The target is a KaiB domain-containing protein.

Target sequence: MTPNATIELRLYKAGNAPNSVRAVANALALCNEHGQTQQCELEIIDVLEYPWRALQDGVLVTPTLLRIRPKPTVRVIGDLSERNTVLVALDMA

Starting binder sequence: SDIDILFHILLLRPLPGGRRRLGVFAVRRLRDGRHALDVADVVDLDEDEDEEDDEEEFEAFFAGYSEAQIDAVIERAAALLA

A model of the two together, with the target as the first chain:
């Protein structure tokens, strides 16, 4: 399943810190709400378990949300609480 | 009091023999506006040596950095979240 409009997101978090918990909830909400018209895929990565993945993606601050597809890669740092700003940054508004 | 974790930062420290060590630190805001770091994890990336380091060596992790350098990294990361 790979439609042209598929959005691929990757969220880096650190354990169960409160800001990571909020980032996960906010990222899931973004993906669910946007999935009305296109597929949204979200992968959640804990840097305490997979530090090499964070380094490979150039993530030095968590939580950080990446849009992997469509290109170019977009990154949004923080717990994603400023929803409209996040949606604009990801071109999902 | 100190439950306001702003973000975590990942710092890379080169070690002798070309090895690399990654520290993951929680950054908290103190009541007076300064920041504090707590270790969340320390990971040896290259696996060419057993993990013989532990958390009481945390101060040694920062031995190559001045207090001003550490503050600058924290403030830069905090600015990215502003």
């Amino acid at each position: 399943m790979t439609p042209n409009a598929t959005i691929e997101l990757r969220l880096y978090k650190a354990g169960n810190a409160p800001n990571s918990v909020r980032a996960v909830a906010n990222a899931l909400a973004l993906c669910n709400e946007h999935g009305q018209t296109q597929q949204c895929e979200l992968e959640i990565i804990d840097v305490l378990e997979y530090p090499w993945r964070a380094l490979q993606d150039g993530v030095l601050v968590t939580p950080t949300l990446l849009r992997i597809r469509p290109k170019p890669t977009v990154r949004v740092i923080g717990d994603l609480s400023e929803r409209n700003t996040v949606l604009v940054a990801l071109d999902m508004a | 009091s100190d439950i306001d974790i702003l973000f975590h930062i990942l710092l890379l420290r080169p070690l002798p023999g070309g090895r690399r060590r990654l520290g993951v630190f929680a950054v908290r805001r103190l009541r007076d506006g300064r920041h504090a770091l707590d270790v969340a994890d320390v990971v040896d990336l290259d696996e060419d040596e057993d993990e013989e380091d532990d958390e009481e060596e945390f101060e040694a992790f920062f031995a190559g950095y001045s207090e001003a350098q550490i503050d600058a990294v924290i403030e830069r990361a905090a600015a990215l979240l502003a």

Every structure and outcome here reflects a computed view of the interface, and none comes from an experiment.

The first variant makes the changes L10R/A40S/A77L in the binder. L10, on the first strand, rests against target V47 and L60 and shares a backbone hydrogen bond with L60, while A40 and A77 only graze target L48 and V61, respectively. The predicted effect is negative, and the variant cannot be placed on the target with confidence. A charged arginine in a nonpolar contact is a plausible cause, although the other two changes may contribute.

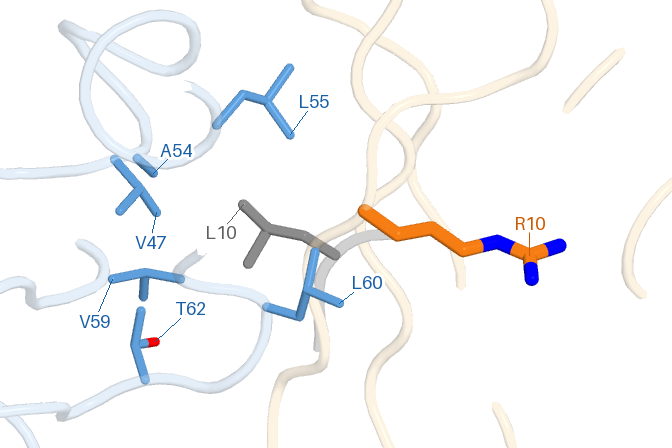
L10R laid onto the earlier design's pose, with the old side chain gray, the new one orange, and target V47, A54, L55, V59, L60 and T62 blue. These views use one predicted model apiece and draw its polar contacts as dashes; the description keeps to bonds found in a majority of the models.

V24M/L80M puts methionine at two binder positions: V24 on the second strand, which touches target L48, and L80 on the second helix, which touches target I77. By the score, this variant is inferior to the starting design. No reliable binding arrangement emerges. Methionine is also hydrophobic, so its greater length or flexibility may be the difficulty.

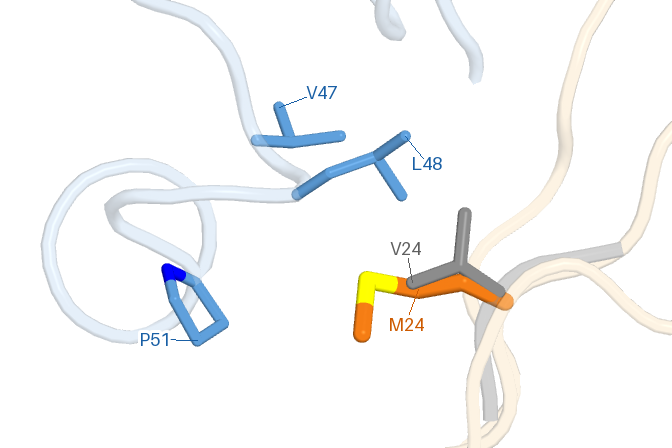
V24M beside target V47, L48 and P51.

In I9N/R28D, binder I9 starts out in faint contact with target L60 and V61, and binder R28 has no consistent partner on the target. The pair has a negative predicted effect and leaves the binder's placement uncertain, so the starting design stays. Polar asparagine may suit those nonpolar neighbours poorly, or the charge reversal may disturb the binder itself.

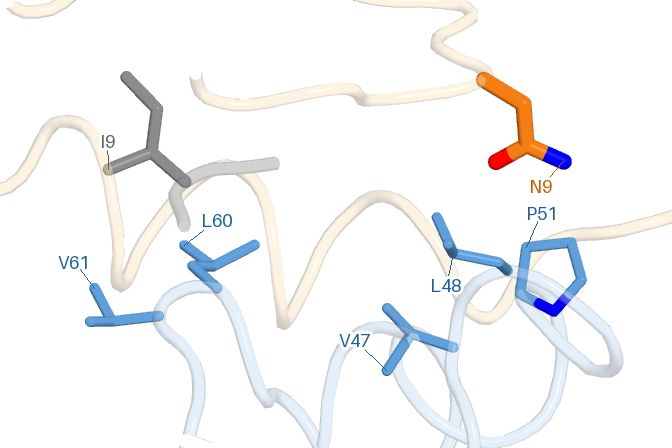
I9N overlaid on the earlier design's pose, with target V47, L48, P51, L60 and V61.

I3E/F7G/I9L changes a loop and the first strand of the binder. I3 makes no lasting target contact, F7 leans on target V61, and I9 brushes target L60 and V61. This variant is far superior by the score and becomes the best design so far, with all three changes carried forward. E3 still has no steady partner, G7 lightly touches target N19, T62 and P63, and L9 keeps the light contacts of I9. Binder L81 also shifts from target I77 to V61. Removing the bulky ring may let the binder settle better around that valine, but no single change can take the credit.

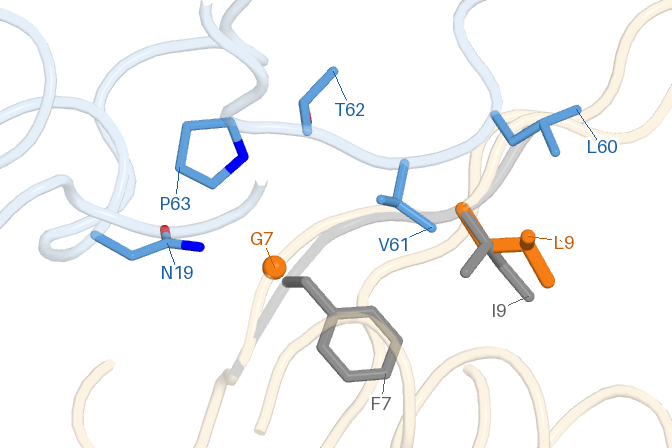
F7G and I9L among target N19, L60, V61, T62 and P63.

The binder changes L9I/R20K replace a leucine that skims target L60 and V61 and an arginine that lies against target W52. Compared with the best design so far, the predicted effect is negative. I9 sits more firmly on target V61, but K20 loses the tryptophan contact. Arginine's flat, charged end group suits an aromatic ring, and that loss may outweigh the added packing.

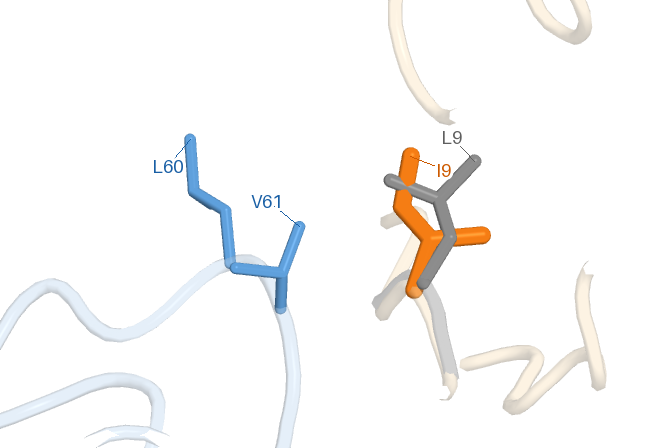
L9I next to target L60 and V61.

L6S/R20M/L81V involves three binder contacts: the backbone of L6 hydrogen-bonds to target N19, R20 meets target W52, and L81 meets target V61. The variant is far inferior by the score, with no dependable model of the complex. Serine could in principle make the same backbone bond, so the cause may instead be a less stable strand or lost side-chain packing.

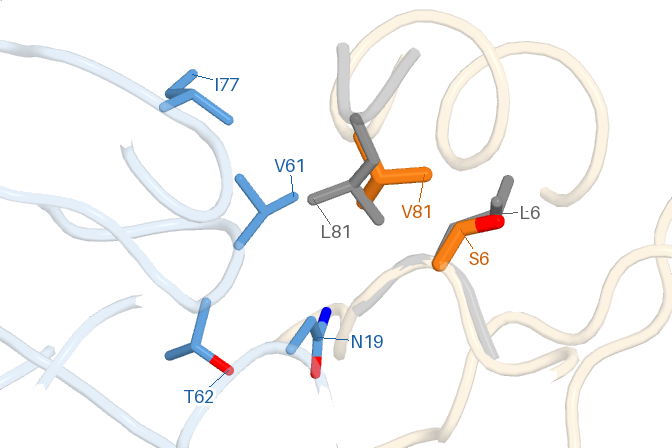
L81V and L6S with target N19, V61, T62 and I77.

Next comes H8F/L45D. Binder H8 touches target A14 and pairs its backbone with that of target T62, while binder L45, in a loop, covers target P51, W52 and L55. The predicted effect is positive, and both changes are kept. F8 preserves the histidine's contacts, whereas D45 only brushes target W52. Binder L22 and V43 now pack against that tryptophan, and binder V24 eases away from target L48. Phenylalanine may match the nonpolar alanine better, with neighbours making up for the lost leucine, though the two changes are not tested separately.

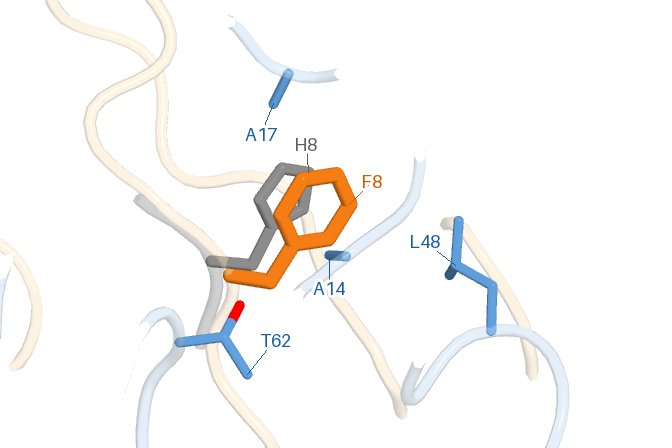
H8F near target A14, A17, L48 and T62.

L9F/A40I enlarges two binder residues with marginal contacts, L9 beside target L60 and V61 and A40 beside target L48. Here the predicted effect is strongly negative. F9 touches the same residues just as lightly, and I40 has no steady target contact. These small differences do not explain so large a drop, though isoleucine might crowd the binder's own fold.

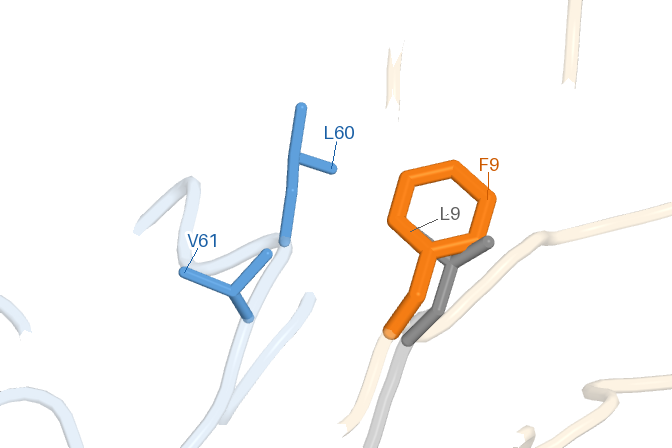
L9F alongside target L60 and V61.

With L6N/L9Q/D44T, the affected binder residues are L6, whose backbone bonds to target N19, L9, which grazes target L60 and V61, and D44, which grazes target W52. The score rates this variant far inferior, and its position on the target is unresolved. Swapping two leucines for polar amides may destabilize the strand that pairs with the target.

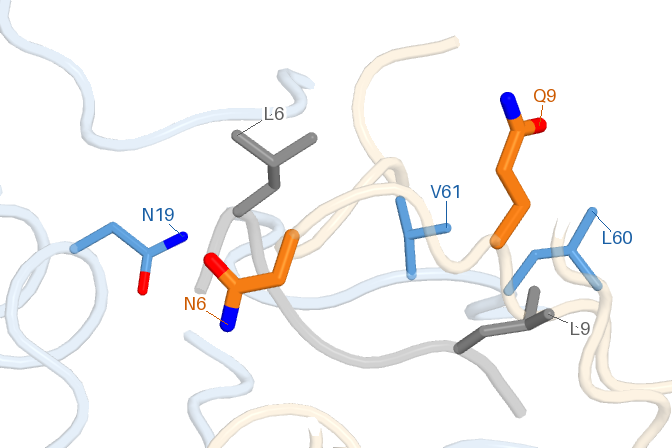
L9Q and L6N superimposed on the earlier design's pose, near target N19, L60 and V61.

L10A/R21P acts on the binder's first two strands, where L10 shares a backbone hydrogen bond with target L60 and R21 just reaches target W52. A large negative effect is predicted, and no trustworthy pose results. Proline lacks the backbone NH used in strand pairing, and alanine removes most of the leucine's nonpolar bulk. Either could undermine the binding surface.

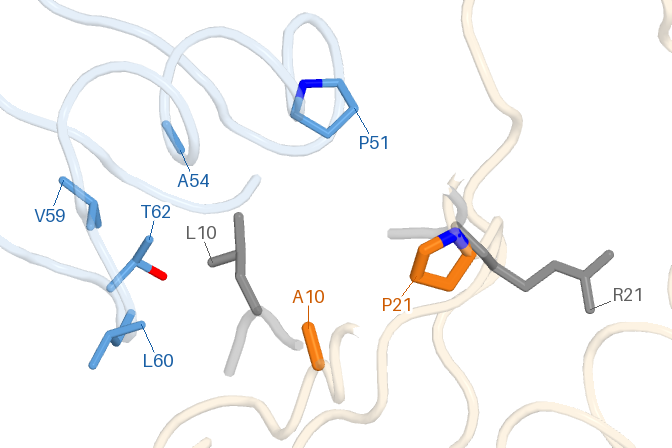
L10A and R21P laid onto the earlier design's pose, with target P51, A54, V59, L60 and T62.

L9I/V24L exchanges one hydrophobic residue for another at two binder sites. L9 lightly touches target L60 and V61, and V24 lightly touches target V47, L48 and P51. By the score, the result is far inferior to the best design so far. Yet both new residues pack more closely, I9 against target V61 and L24 against target V47 and L48. The contacts do not account for the outcome, a reminder that more packing need not mean a better fit.

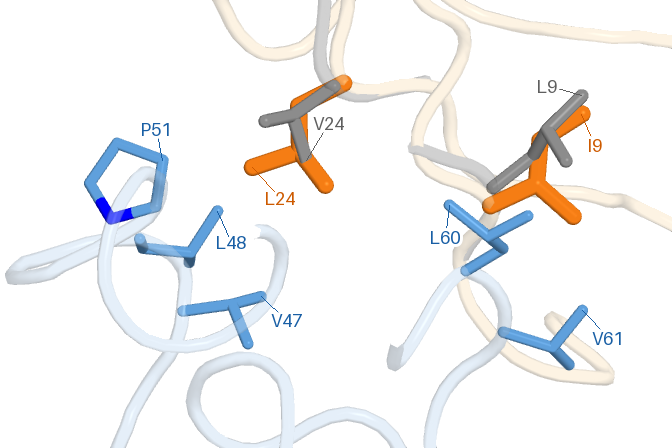
V24L and L9I with target V47, L48, P51, L60 and V61.

In R20I/V24M, binder R20 begins against target W52, and binder V24 at the fringe of target V47, L48 and P51. The predicted effect is negative. I20 keeps the tryptophan contact, M24 presses on all three of the valine's neighbours, and binder V43 gains target P51. Each variant that enlarges position 24 has fared worse, suggesting limited room there, although each also carries another change.

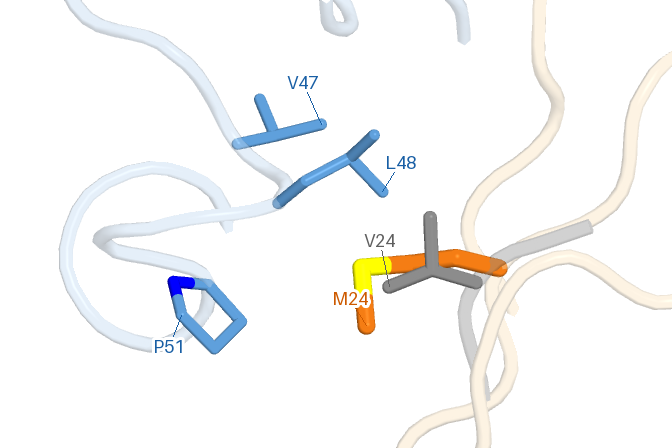
V24M facing target V47, L48 and P51.

L9F/D41R combines a ring at binder position 9, where leucine skims target L60 and V61, with a charge reversal on the third strand, where D41 skims target L48. The variant is superior by the score, and both changes enter the best design so far. F9 remains a light contact, while R41 donates a hydrogen bond to the backbone of target L48 and binder V43 packs against target P51. Arginine has the reach for such a bond, and its charge may suit the nearby target E49. Since L9F also appears in the far inferior L9F/A40I, D41R is the likelier source of the gain, but it is never tested alone.

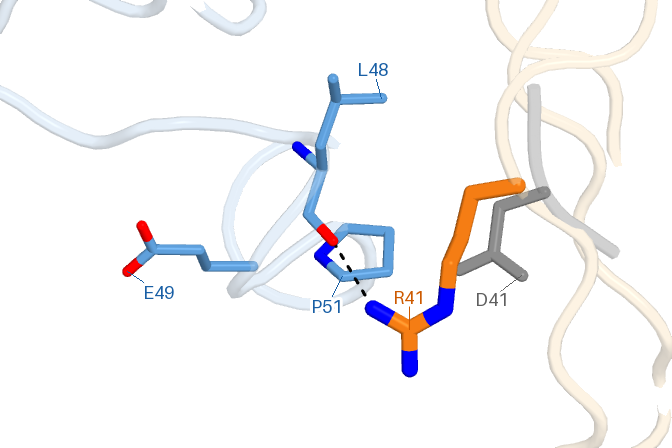
D41R with target L48, E49 and P51.

F8V/L10I alters the two binder residues that pair backbone to backbone with the target. F8 bonds to target T62 and touches A14, and L10 both bonds to and touches target L60. Together the changes have a negative predicted effect. Those contacts all survive, and binder I10, L22 and R41 add packing with target V47, L55 and P51, respectively, but binder L12 loses target W52. That loss, or the smaller surface of valine at position 8, may outweigh the additions.

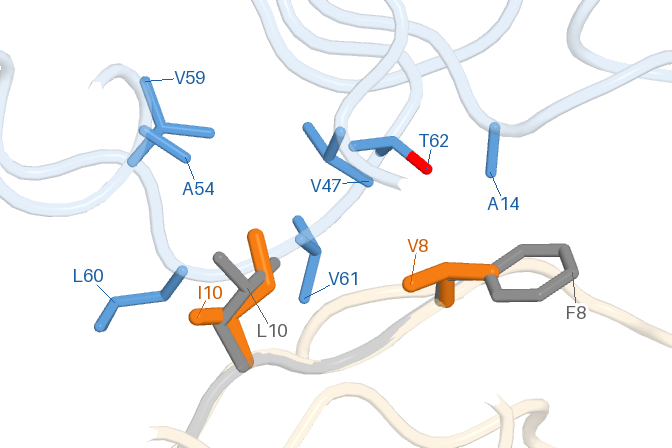
L10I and F8V amid target A14, V47, A54, V59, L60, V61 and T62.

G7L/L22A adds a side chain at binder G7, which sits lightly against target N19 and T62, and trims binder L22, which rests on target P51 and W52. The score places this variant far below the best design so far. L7 only grazes target T62, and A22 keeps target W52 but loses P51. Binder L10 gains target P51 and L55, while binder L81 loses target V61. Bulk at position 7 and a gap at position 22 may together shift how the binder sits.

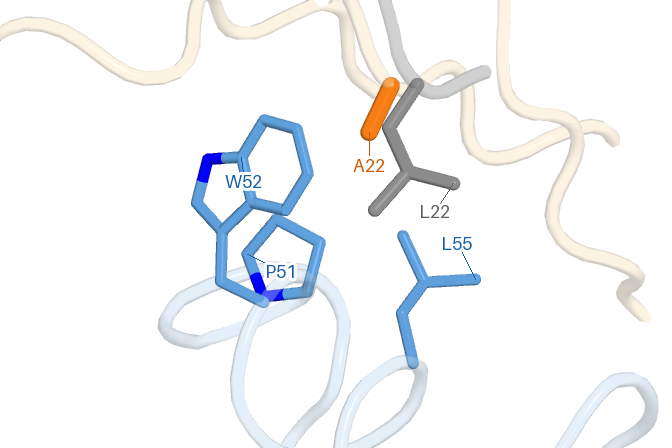
L22A beside target P51, W52 and L55.

F8Y/L80R brings polar groups to two nonpolar contacts, binder F8 on target A14 and binder L80 on target V61. It proves inferior by the score. Both contacts persist, as does the backbone bond from position 8 to target T62, so the contacts offer no clear explanation. Partly burying a hydroxyl or a charge may carry a cost.

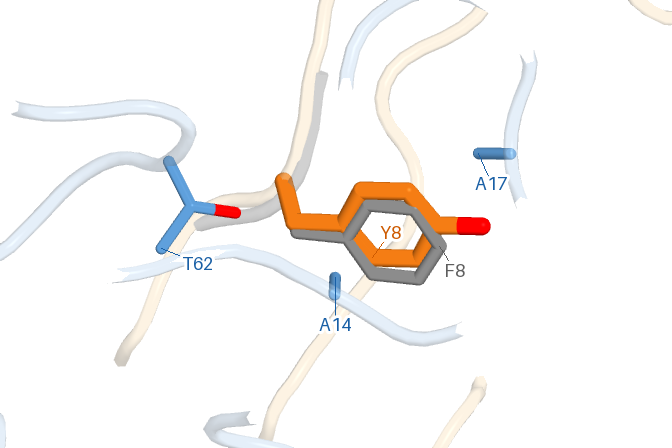
F8Y near target A14, A17 and T62.

F8V/F9N replaces two consecutive binder rings. F8 lies on target A14 and bonds through its backbone to target T62, and F9 brushes target L60 and V61. The predicted effect is strongly negative. V8 retains both contacts, and N9 even hydrogen-bonds to the backbone of target L60 and packs against V61. The new bond may not repay the loss of nonpolar surface, which would fit the poorer results of the other variants with V8 or a polar residue at position 9.

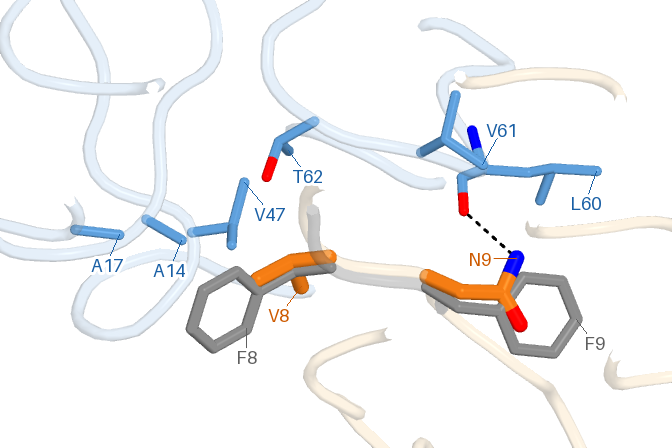
F8V and F9N with target A14, A17, V47, L60, V61 and T62.

The best design overall carries I3E/F7G/H8F/I9F/D41R/L45D. It is far superior to the starting design by the score, and its interface is predicted with confidence.

Final binder sequence: SDEDILGFFLLLRPLPGGRRRLGVFAVRRLRDGRHALDVARVVDDDEDEDEEDDEEEFEAFFAGYSEAQIDAVIERAAALLA

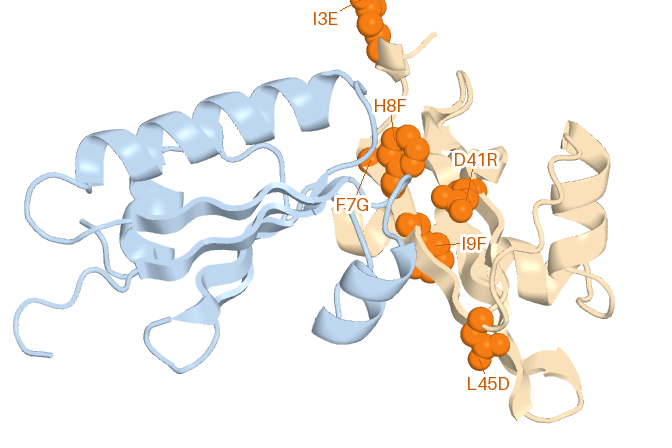
The whole final complex, with the target pale blue, the binder pale orange and the side chains that differ from the start as orange spheres.

For this target, the predictions favor a binder strand anchored by backbone hydrogen bonds, from L6, F8 and L10 to target N19, T62 and L60, respectively. Along that strand they favor glycine at position 7, phenylalanine at 8 against target A14, a hydrophobic leucine or phenylalanine at 9, and leucine at 10. The target's helical patch of P51, W52 and L55 is covered by the binder's nonpolar L12, L22 and V43, with binder R20 and D45 also meeting the tryptophan. At target L48, the preferred partners are a compact valine at binder position 24 and an arginine at 41 that reaches the target backbone. Binder L80 and L81 supply nonpolar packing on target V61, and binder D2 touches target P18.

The predictions disfavor variants with polar side chains at binder positions 8 to 10, valine at 8, larger residues at 7, 24 or 40, alanine at 10 or 22, proline in the second strand, or a replacement for R20. Because every variant combines changes, these preferences are inferences about individual positions. Extra contacts alone are a poor guide, and the favored designs keep both the strand pairing and the nonpolar cover around target W52 and V61.